A nanobody against a halobacterial DUF6841 protein

The nanobody covered a surface of a DUF6841 domain-containing protein from Halobacteria formed by a helix, a short loop and neighbouring strands, where hydrophobic side chains lay among charged ones. All structures and changes in binding described here were computed, and none was measured in the laboratory.

Target sequence: MDTERAVRKFVHDYGETFSDGDPEAVAANFHEPALLVAESVRTLETRDAVEDIFAAILDSLAERGYAYSEAEAVDVEVVADDRARGRVRWVRYTADDEVLERLVTTHVFRRTGDGWKMVVLLPHD

Starting nanobody: QLQLVESGGGLVQAGGSMRLSCAASRNIDPYSMGWHRQAPGKQRELVAKIDEDGTDYADSVKGRFTISRDNTKNTVYLQMNSLKVEDTAVYYCAARFEFPPTDYWGQGTQVTVSS

A model of the two together, with the target as the first chain:
Amino acid sequence: MDTERAVRKFVHDYGETFSDGDPEAVAANFHEPALLVAESVRTLETRDAVEDIFAAILDSLAERGYAYSEAEAVDVEVVADDRARGRVRWVRYTADDEVLERLVTTHVFRRTGDGWKMVVLLPHD
Amino acid sequence: QLQLVESGGGLVQAGGSMRLSCAASRNIDPYSMGWHRQAPGKQRELVAKIDEDGTDYADSVKGRFTISRDNTKNTVYLQMNSLKVEDTAVYYCAARFEFPPTDYWGQGTQVTVSS
């Protein structure tokens, strides 16, 4: 599987995992360490730290009626055999298939011995 | 959902001390935690907050109140010393997550300072 196809598959698999709502499973998609880059920068040294963040994210989304996500657009740029960056346009839906919100994220991906991992998560405003 | 339960309120004489506790239903490390209060006929106001950057206090309580957290017990505390009658209020524990922005509130605990 070429690198671009592998990264696109990883993004879609991550979206399905996020939709399942299990923070531990979501955290397994992340590199140690990883960065969450928003208005502030959080260094997530361990997968436990990632898991805690995603537990909070998923809890907040559940209060808003979140049920699942789909990647509407995936733009991948391979920069080496083991490194890529991506921009993903997500649509979040309720259980009744109504659009809850749209967001764009930028990512840095790295292939490790355990597969592809996210090193950077950068949600756009 | 994150749930917050306050305890420790009650009646205390002016000049006394009281400690409030806020138990969270899960790990509080991702959240900015705080205490707010609402006195009779007044709007709710921030009293103290604690996050990864440190603590911050309302001017009216500086030097008298101390916020702290124990992540192993998922609990936030407000130590209130040198209490004044004007500290009488319902005290609310609050948590804020920044992404997406979400606020969580406890049901409040009454603090009454008698002269």

Residues are numbered sequentially along each chain, without an antibody numbering scheme. Every mutation was made in the binder, on the running best of the time.

The first mutant changed Pro101 to Lys in CDR3, where the proline had no lasting contact with the target. Predicted binding held, and the starting design remained the running best. The lysine formed a salt bridge with target Glu39, perhaps too exposed to water to add much.

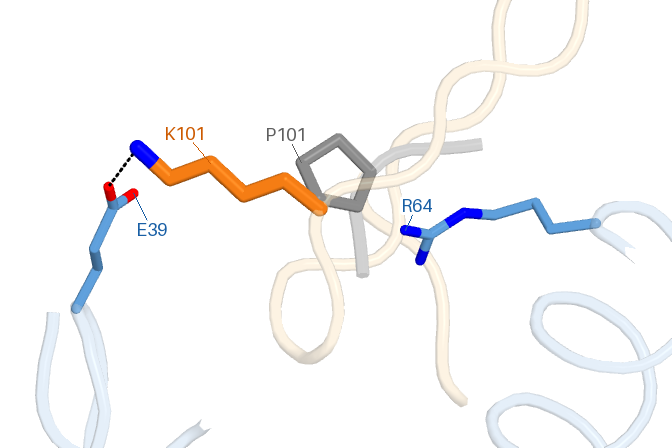
Pro101 to Lys near target Glu39 and Arg64, with the old side chain gray, the new one orange and target residues blue. These views use one predicted model apiece and draw its polar contacts as dashes; a bond that most other predictions lack is treated as absent in the text.

Arg26 to Gly removed a CDR1 side chain that formed a salt bridge with target Asp59 and a hydrogen bond to the backbone of target Ala55. In modelled binding, the mutant was essentially unchanged, and Arg26 was retained. Glycine made no steady contact, but new packing elsewhere, including binder Phe99 against target Leu36 and Ala38, may have compensated.

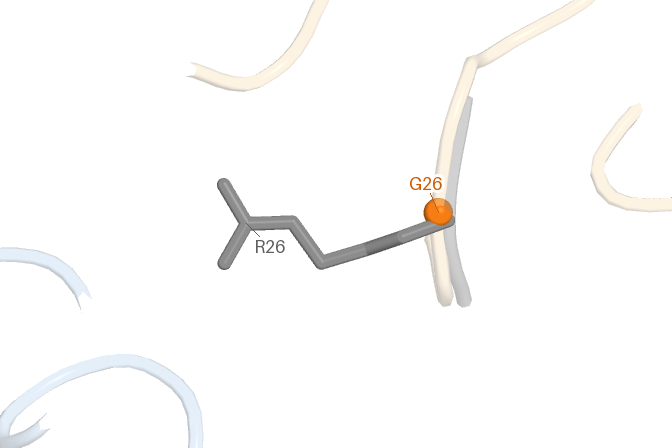
Arg26 to Gly, with the old binder laid onto the new pose.

Phe97 to Tyr was combined with Tyr104 to Asn in CDR3. Phe97 had rested on target Ala56 and Ile57, while Tyr104 hydrogen-bonded to target Asp59 and lay against Glu63. Predicted recognition of the target was poorer than in the running best, and both mutations were dropped. The mutant could not be placed reliably on the target, and neither change could be blamed alone.

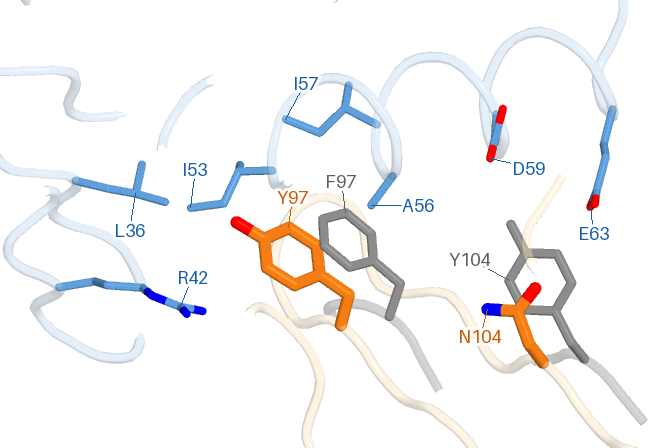
Phe97 to Tyr and Tyr104 to Asn, with target Ala56, Ile57, Asp59 and Glu63.

Phe97 to Ile altered the same contact with target Ala56 and Ile57. With isoleucine in place, the binder was predicted to outperform the running best, and replaced it. Ile97 kept both partners, while binder Asp29 gained a backbone hydrogen bond to target Arg42 and several hydrogen bonds to the helix were lost. A smaller aliphatic side chain may have let the nanobody settle differently.

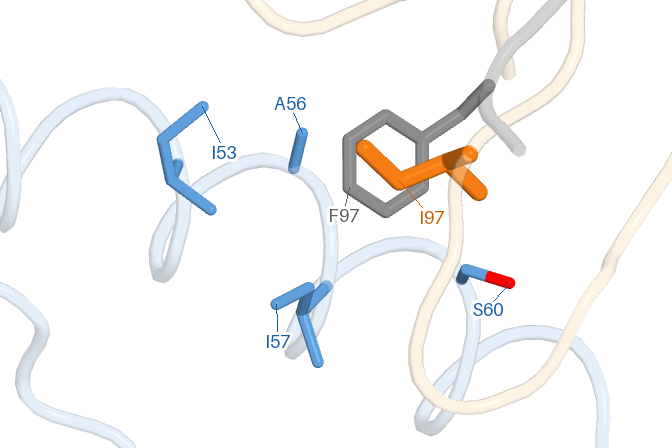
Phe97 to Ile beside target Ile53, Ala56, Ile57 and Ser60.

Pro30 to Ser replaced a CDR1 residue that nestled against target Asp52, Ile53 and Ala56, its backbone hydrogen-bonded to target Arg42. Computed binding worsened, so proline stayed. No dependable pose emerged, but serine plausibly lacked both the ring's nonpolar surface and its restraint on the loop.

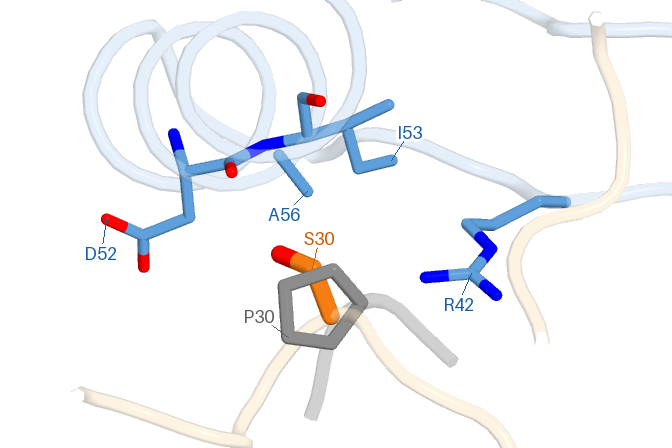
Pro30 to Ser with target Arg42, Asp52, Ile53 and Ala56.

Pro30 to Leu changed that position again, together with Phe99 to Ile in CDR3. In the running best, Phe99 lay among target Phe54, Ile57, Leu103, Thr105, Leu121 and Pro123. In predicted binding, the mutant was severely impaired and was set aside. Its position on the target was uncertain, and the loss could not be divided between the mutations.

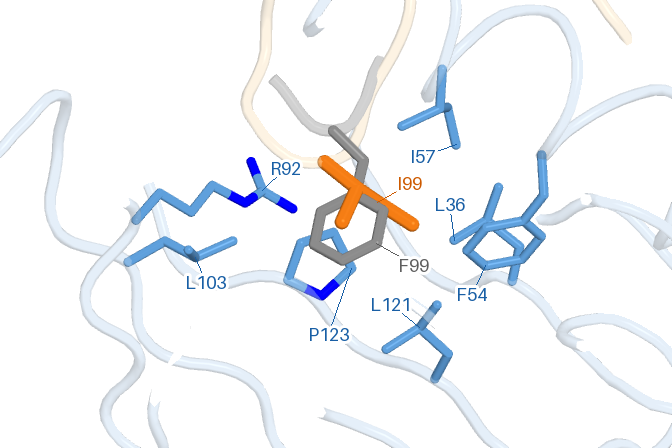
Phe99 to Ile among target Phe54, Ile57, Leu103, Leu121 and Pro123.

Phe99 to Asn, made alone, exchanged the ring in that largely hydrophobic pocket for a small amide. Modelled recognition was poorer than in the running best, which stood. No trustworthy pose was obtained, though asparagine was probably too short and polar for the pocket.

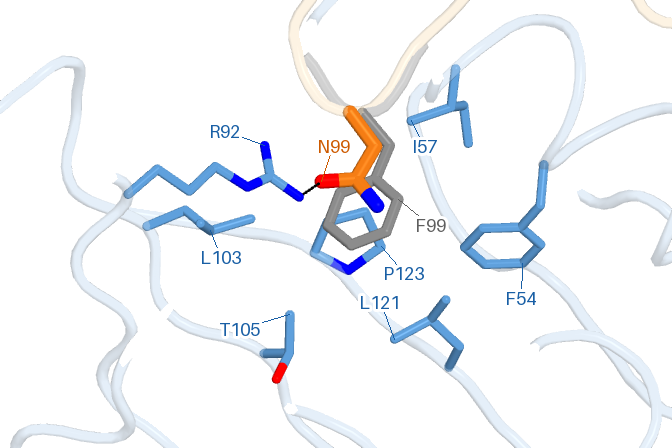
Phe99 to Asn with target Phe54, Ile57, Leu103 and Pro123.

Phe99 to Tyr added a hydroxyl to the ring in the same pocket. With tyrosine in place, the binder roughly matched the running best in prediction, and Phe99 was kept. Tyr99 touched target Ile57, Leu103, Leu121 and Pro123 and hydrogen-bonded to target Arg92, suggesting that the aromatic ring mattered and the hydroxyl was simply accommodated.

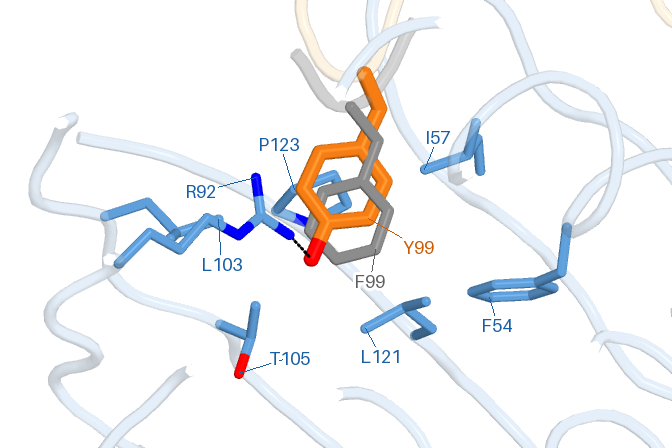
Phe99 to Tyr with target Ile57, Arg92, Leu103, Leu121 and Pro123.

Ile97 to Leu moved the branch point of the side chain lying on target Ala56 and Ile57. Predicted binding improved greatly, and this mutant became the running best. Leucine touched the same two residues, so its own contacts did not explain the gain. Its shape may have seated the binder better on the helix, since binder Gln1 and Arg26 regained hydrogen bonds to target Asp59 and Ala55, respectively.

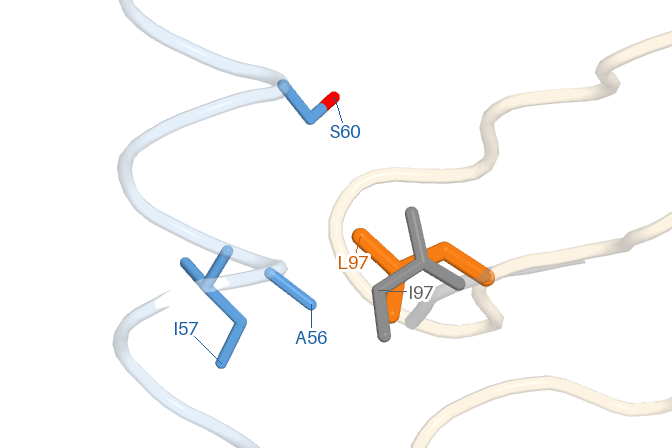
Ile97 to Leu beside target Ala56, Ile57 and Ser60.

Phe99 to Gln replaced a ring that now rested on target Leu103 and Pro123. In computed binding, the mutant was impaired and was not kept. Glutamine only grazed target Ile57 and Pro123, consistent with a flexible polar chain being a poor substitute for an aromatic face.

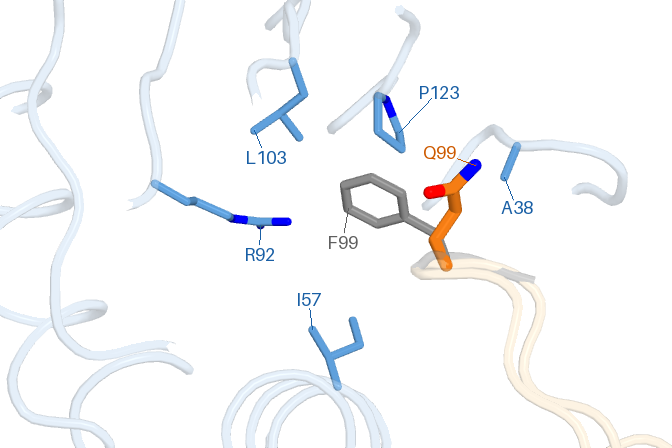
Phe99 to Gln near target Ile57, Leu103 and Pro123.

Asp29 to Tyr in CDR1 came with Asp53 to Ser in CDR2. Binder Asp29 bonded through its backbone to target Arg42 but sat near the like charge of target Asp52; binder Asp53 only brushed target Ser40. Predicted recognition improved over the running best, and both mutations were carried forward. Tyr29 kept the backbone bond and spread over target Arg42, Ala49, Asp52 and Ile53, whereas Ser53 made no persistent contact. Added packing and reduced repulsion were plausible causes, although neither mutation was tested alone.

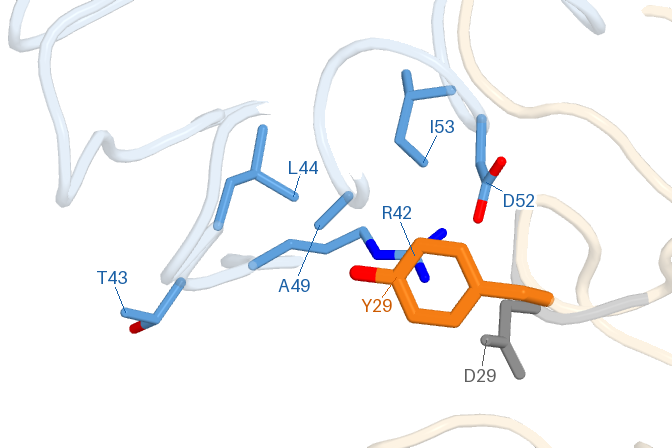
Asp29 to Tyr with target Arg42, Ala49, Asp52 and Ile53.

Arg96 to Met removed a CDR3 salt bridge with target Glu39. Modelled binding held, and the running best kept its arginine. Methionine found no steady partner, and binder Glu98 lost its hydrogen bond to the backbone of target Glu39. As with Lys101, charge pairing at this loop seemed to count for little.

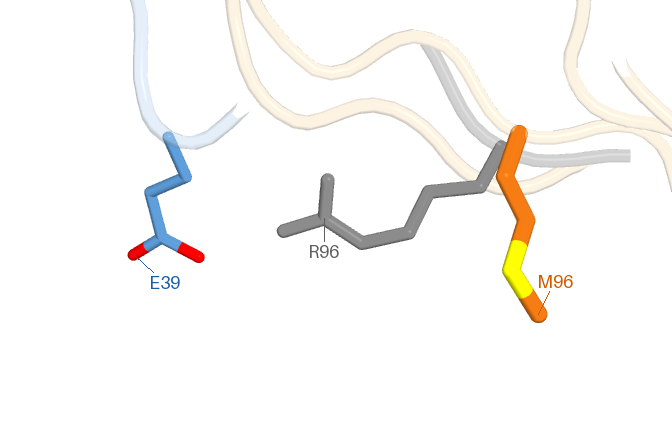
Arg96 to Met near target Glu39.

Pro30 to Tyr put an aromatic ring where proline met target Asp52, Ile53 and Ala56. With this mutation, the binder was predicted to underperform the running best by a wide margin, and it was discarded. Tyr30 touched target Asp52 and Ile53 and hydrogen-bonded to the backbone of target Ala49, but the backbone bond to target Arg42 disappeared. Binder Tyr29 also lost most of its packing, apparently displaced by its new neighbour.

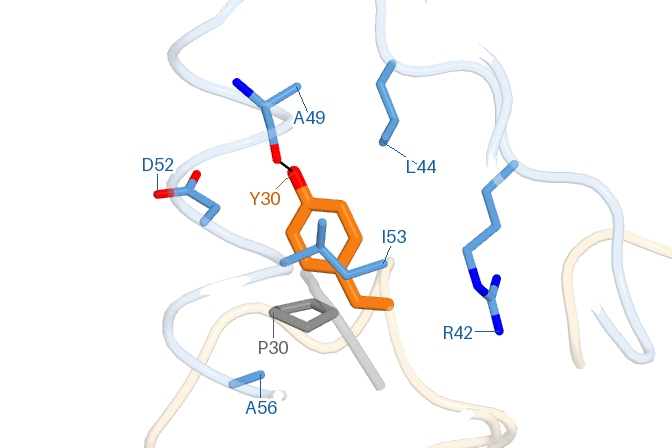
Pro30 to Tyr with target Arg42, Ala49, Asp52 and Ile53.

Glu98 to Asp was paired with Phe99 to Asn. Glu98 had hydrogen-bonded to the target loop at Glu39 and Ser40, and Phe99 had lain against target Leu103 and Pro123. In predicted binding, the mutant was greatly impaired, and neither change was kept. Asp98 touched target Ala38 and lost the hydrogen bonds while remaining near the negative charge of Glu39; Asn99 reached only target Pro123. Both shortened side chains may have contributed.

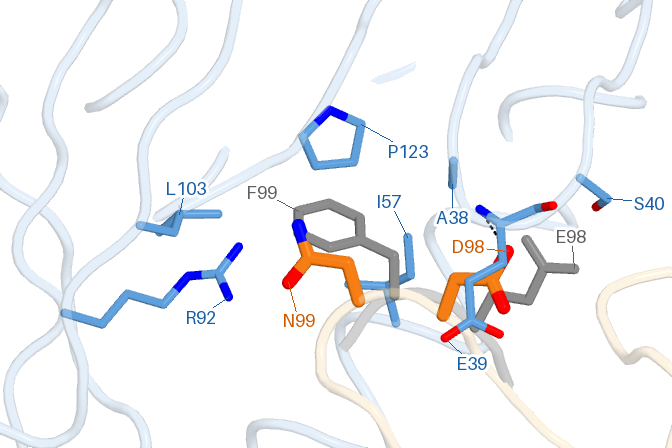
Glu98 to Asp and Phe99 to Asn, with target Ala38, Glu39, Ser40, Leu103 and Pro123.

Pro30 to Trp brought a still larger ring to the site against target Asp52, Ile53 and Ala56. Computed recognition was poorer than in the running best, and proline again stayed. Trp30 kept the backbone bond to target Arg42, extended to target Leu44 and Ala49, and hydrogen-bonded to Asp52. Binder Tyr29, however, lost its hold on target Arg42 and Ala49, suggesting that the two rings competed for one patch.

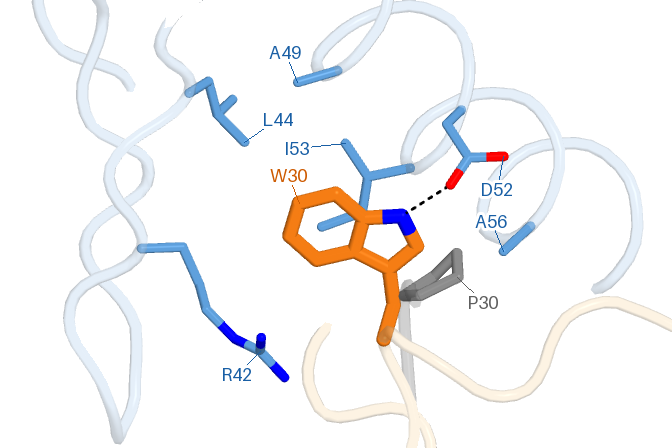
Pro30 to Trp with target Arg42, Leu44, Ala49, Asp52 and Ile53.

Pro100 to Leu replaced a CDR3 residue lying against target Ile57 and Leu61. With leucine in place, the binder was expected to underperform the running best and was not retained. Leu100 kept both partners, but binder Phe99 lost contact with target Leu103, and binder Thr102 no longer packed against target Ser60. Proline may have held the loop in a shape that served its neighbours.

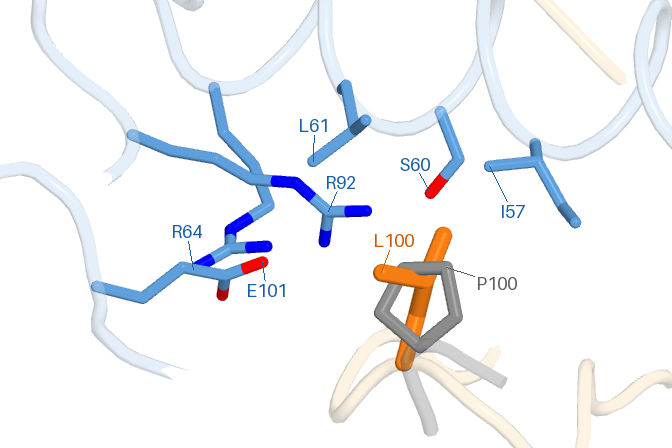
Pro100 to Leu near target Ile57, Ser60, Leu61 and Arg64.

The best design overall carried Asp29 to Tyr, Asp53 to Ser and Phe97 to Leu. Its interface was modelled with confidence, and its predicted binding was far better than that of the start.

Final nanobody: QLQLVESGGGLVQAGGSMRLSCAASRNIYPYSMGWHRQAPGKQRELVAKIDESGTDYADSVKGRFTISRDNTKNTVYLQMNSLKVEDTAVYYCAARLEFPPTDYWGQGTQVTVSS

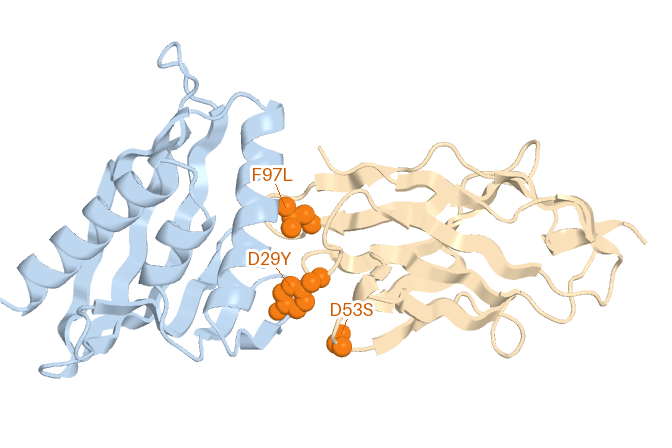
The final complex, with the target pale blue, the binder pale orange and the side chains that differ from the start as orange spheres.

The predictions favored a binder that fitted nonpolar side chains closely to the target helix and the adjoining pocket. At binder position 97, against target Ala56 and Ile57, they preferred leucine to isoleucine, and isoleucine to phenylalanine. Position 99 called for an aromatic ring, phenylalanine or tyrosine, against target Leu103 and Pro123. Proline was preferred at positions 30 and 100, and Tyr29 with Ser53 over the two aspartates. Binder Glu98 and Tyr104 supplied flanking hydrogen bonds, though their separate worth was untested, while salt bridges from positions 26, 96 and 101 made little difference. The choices to avoid were polar amides at 99 and replacement of Pro30 or Pro100, including large rings at 30 that gained contacts at a neighbour's expense.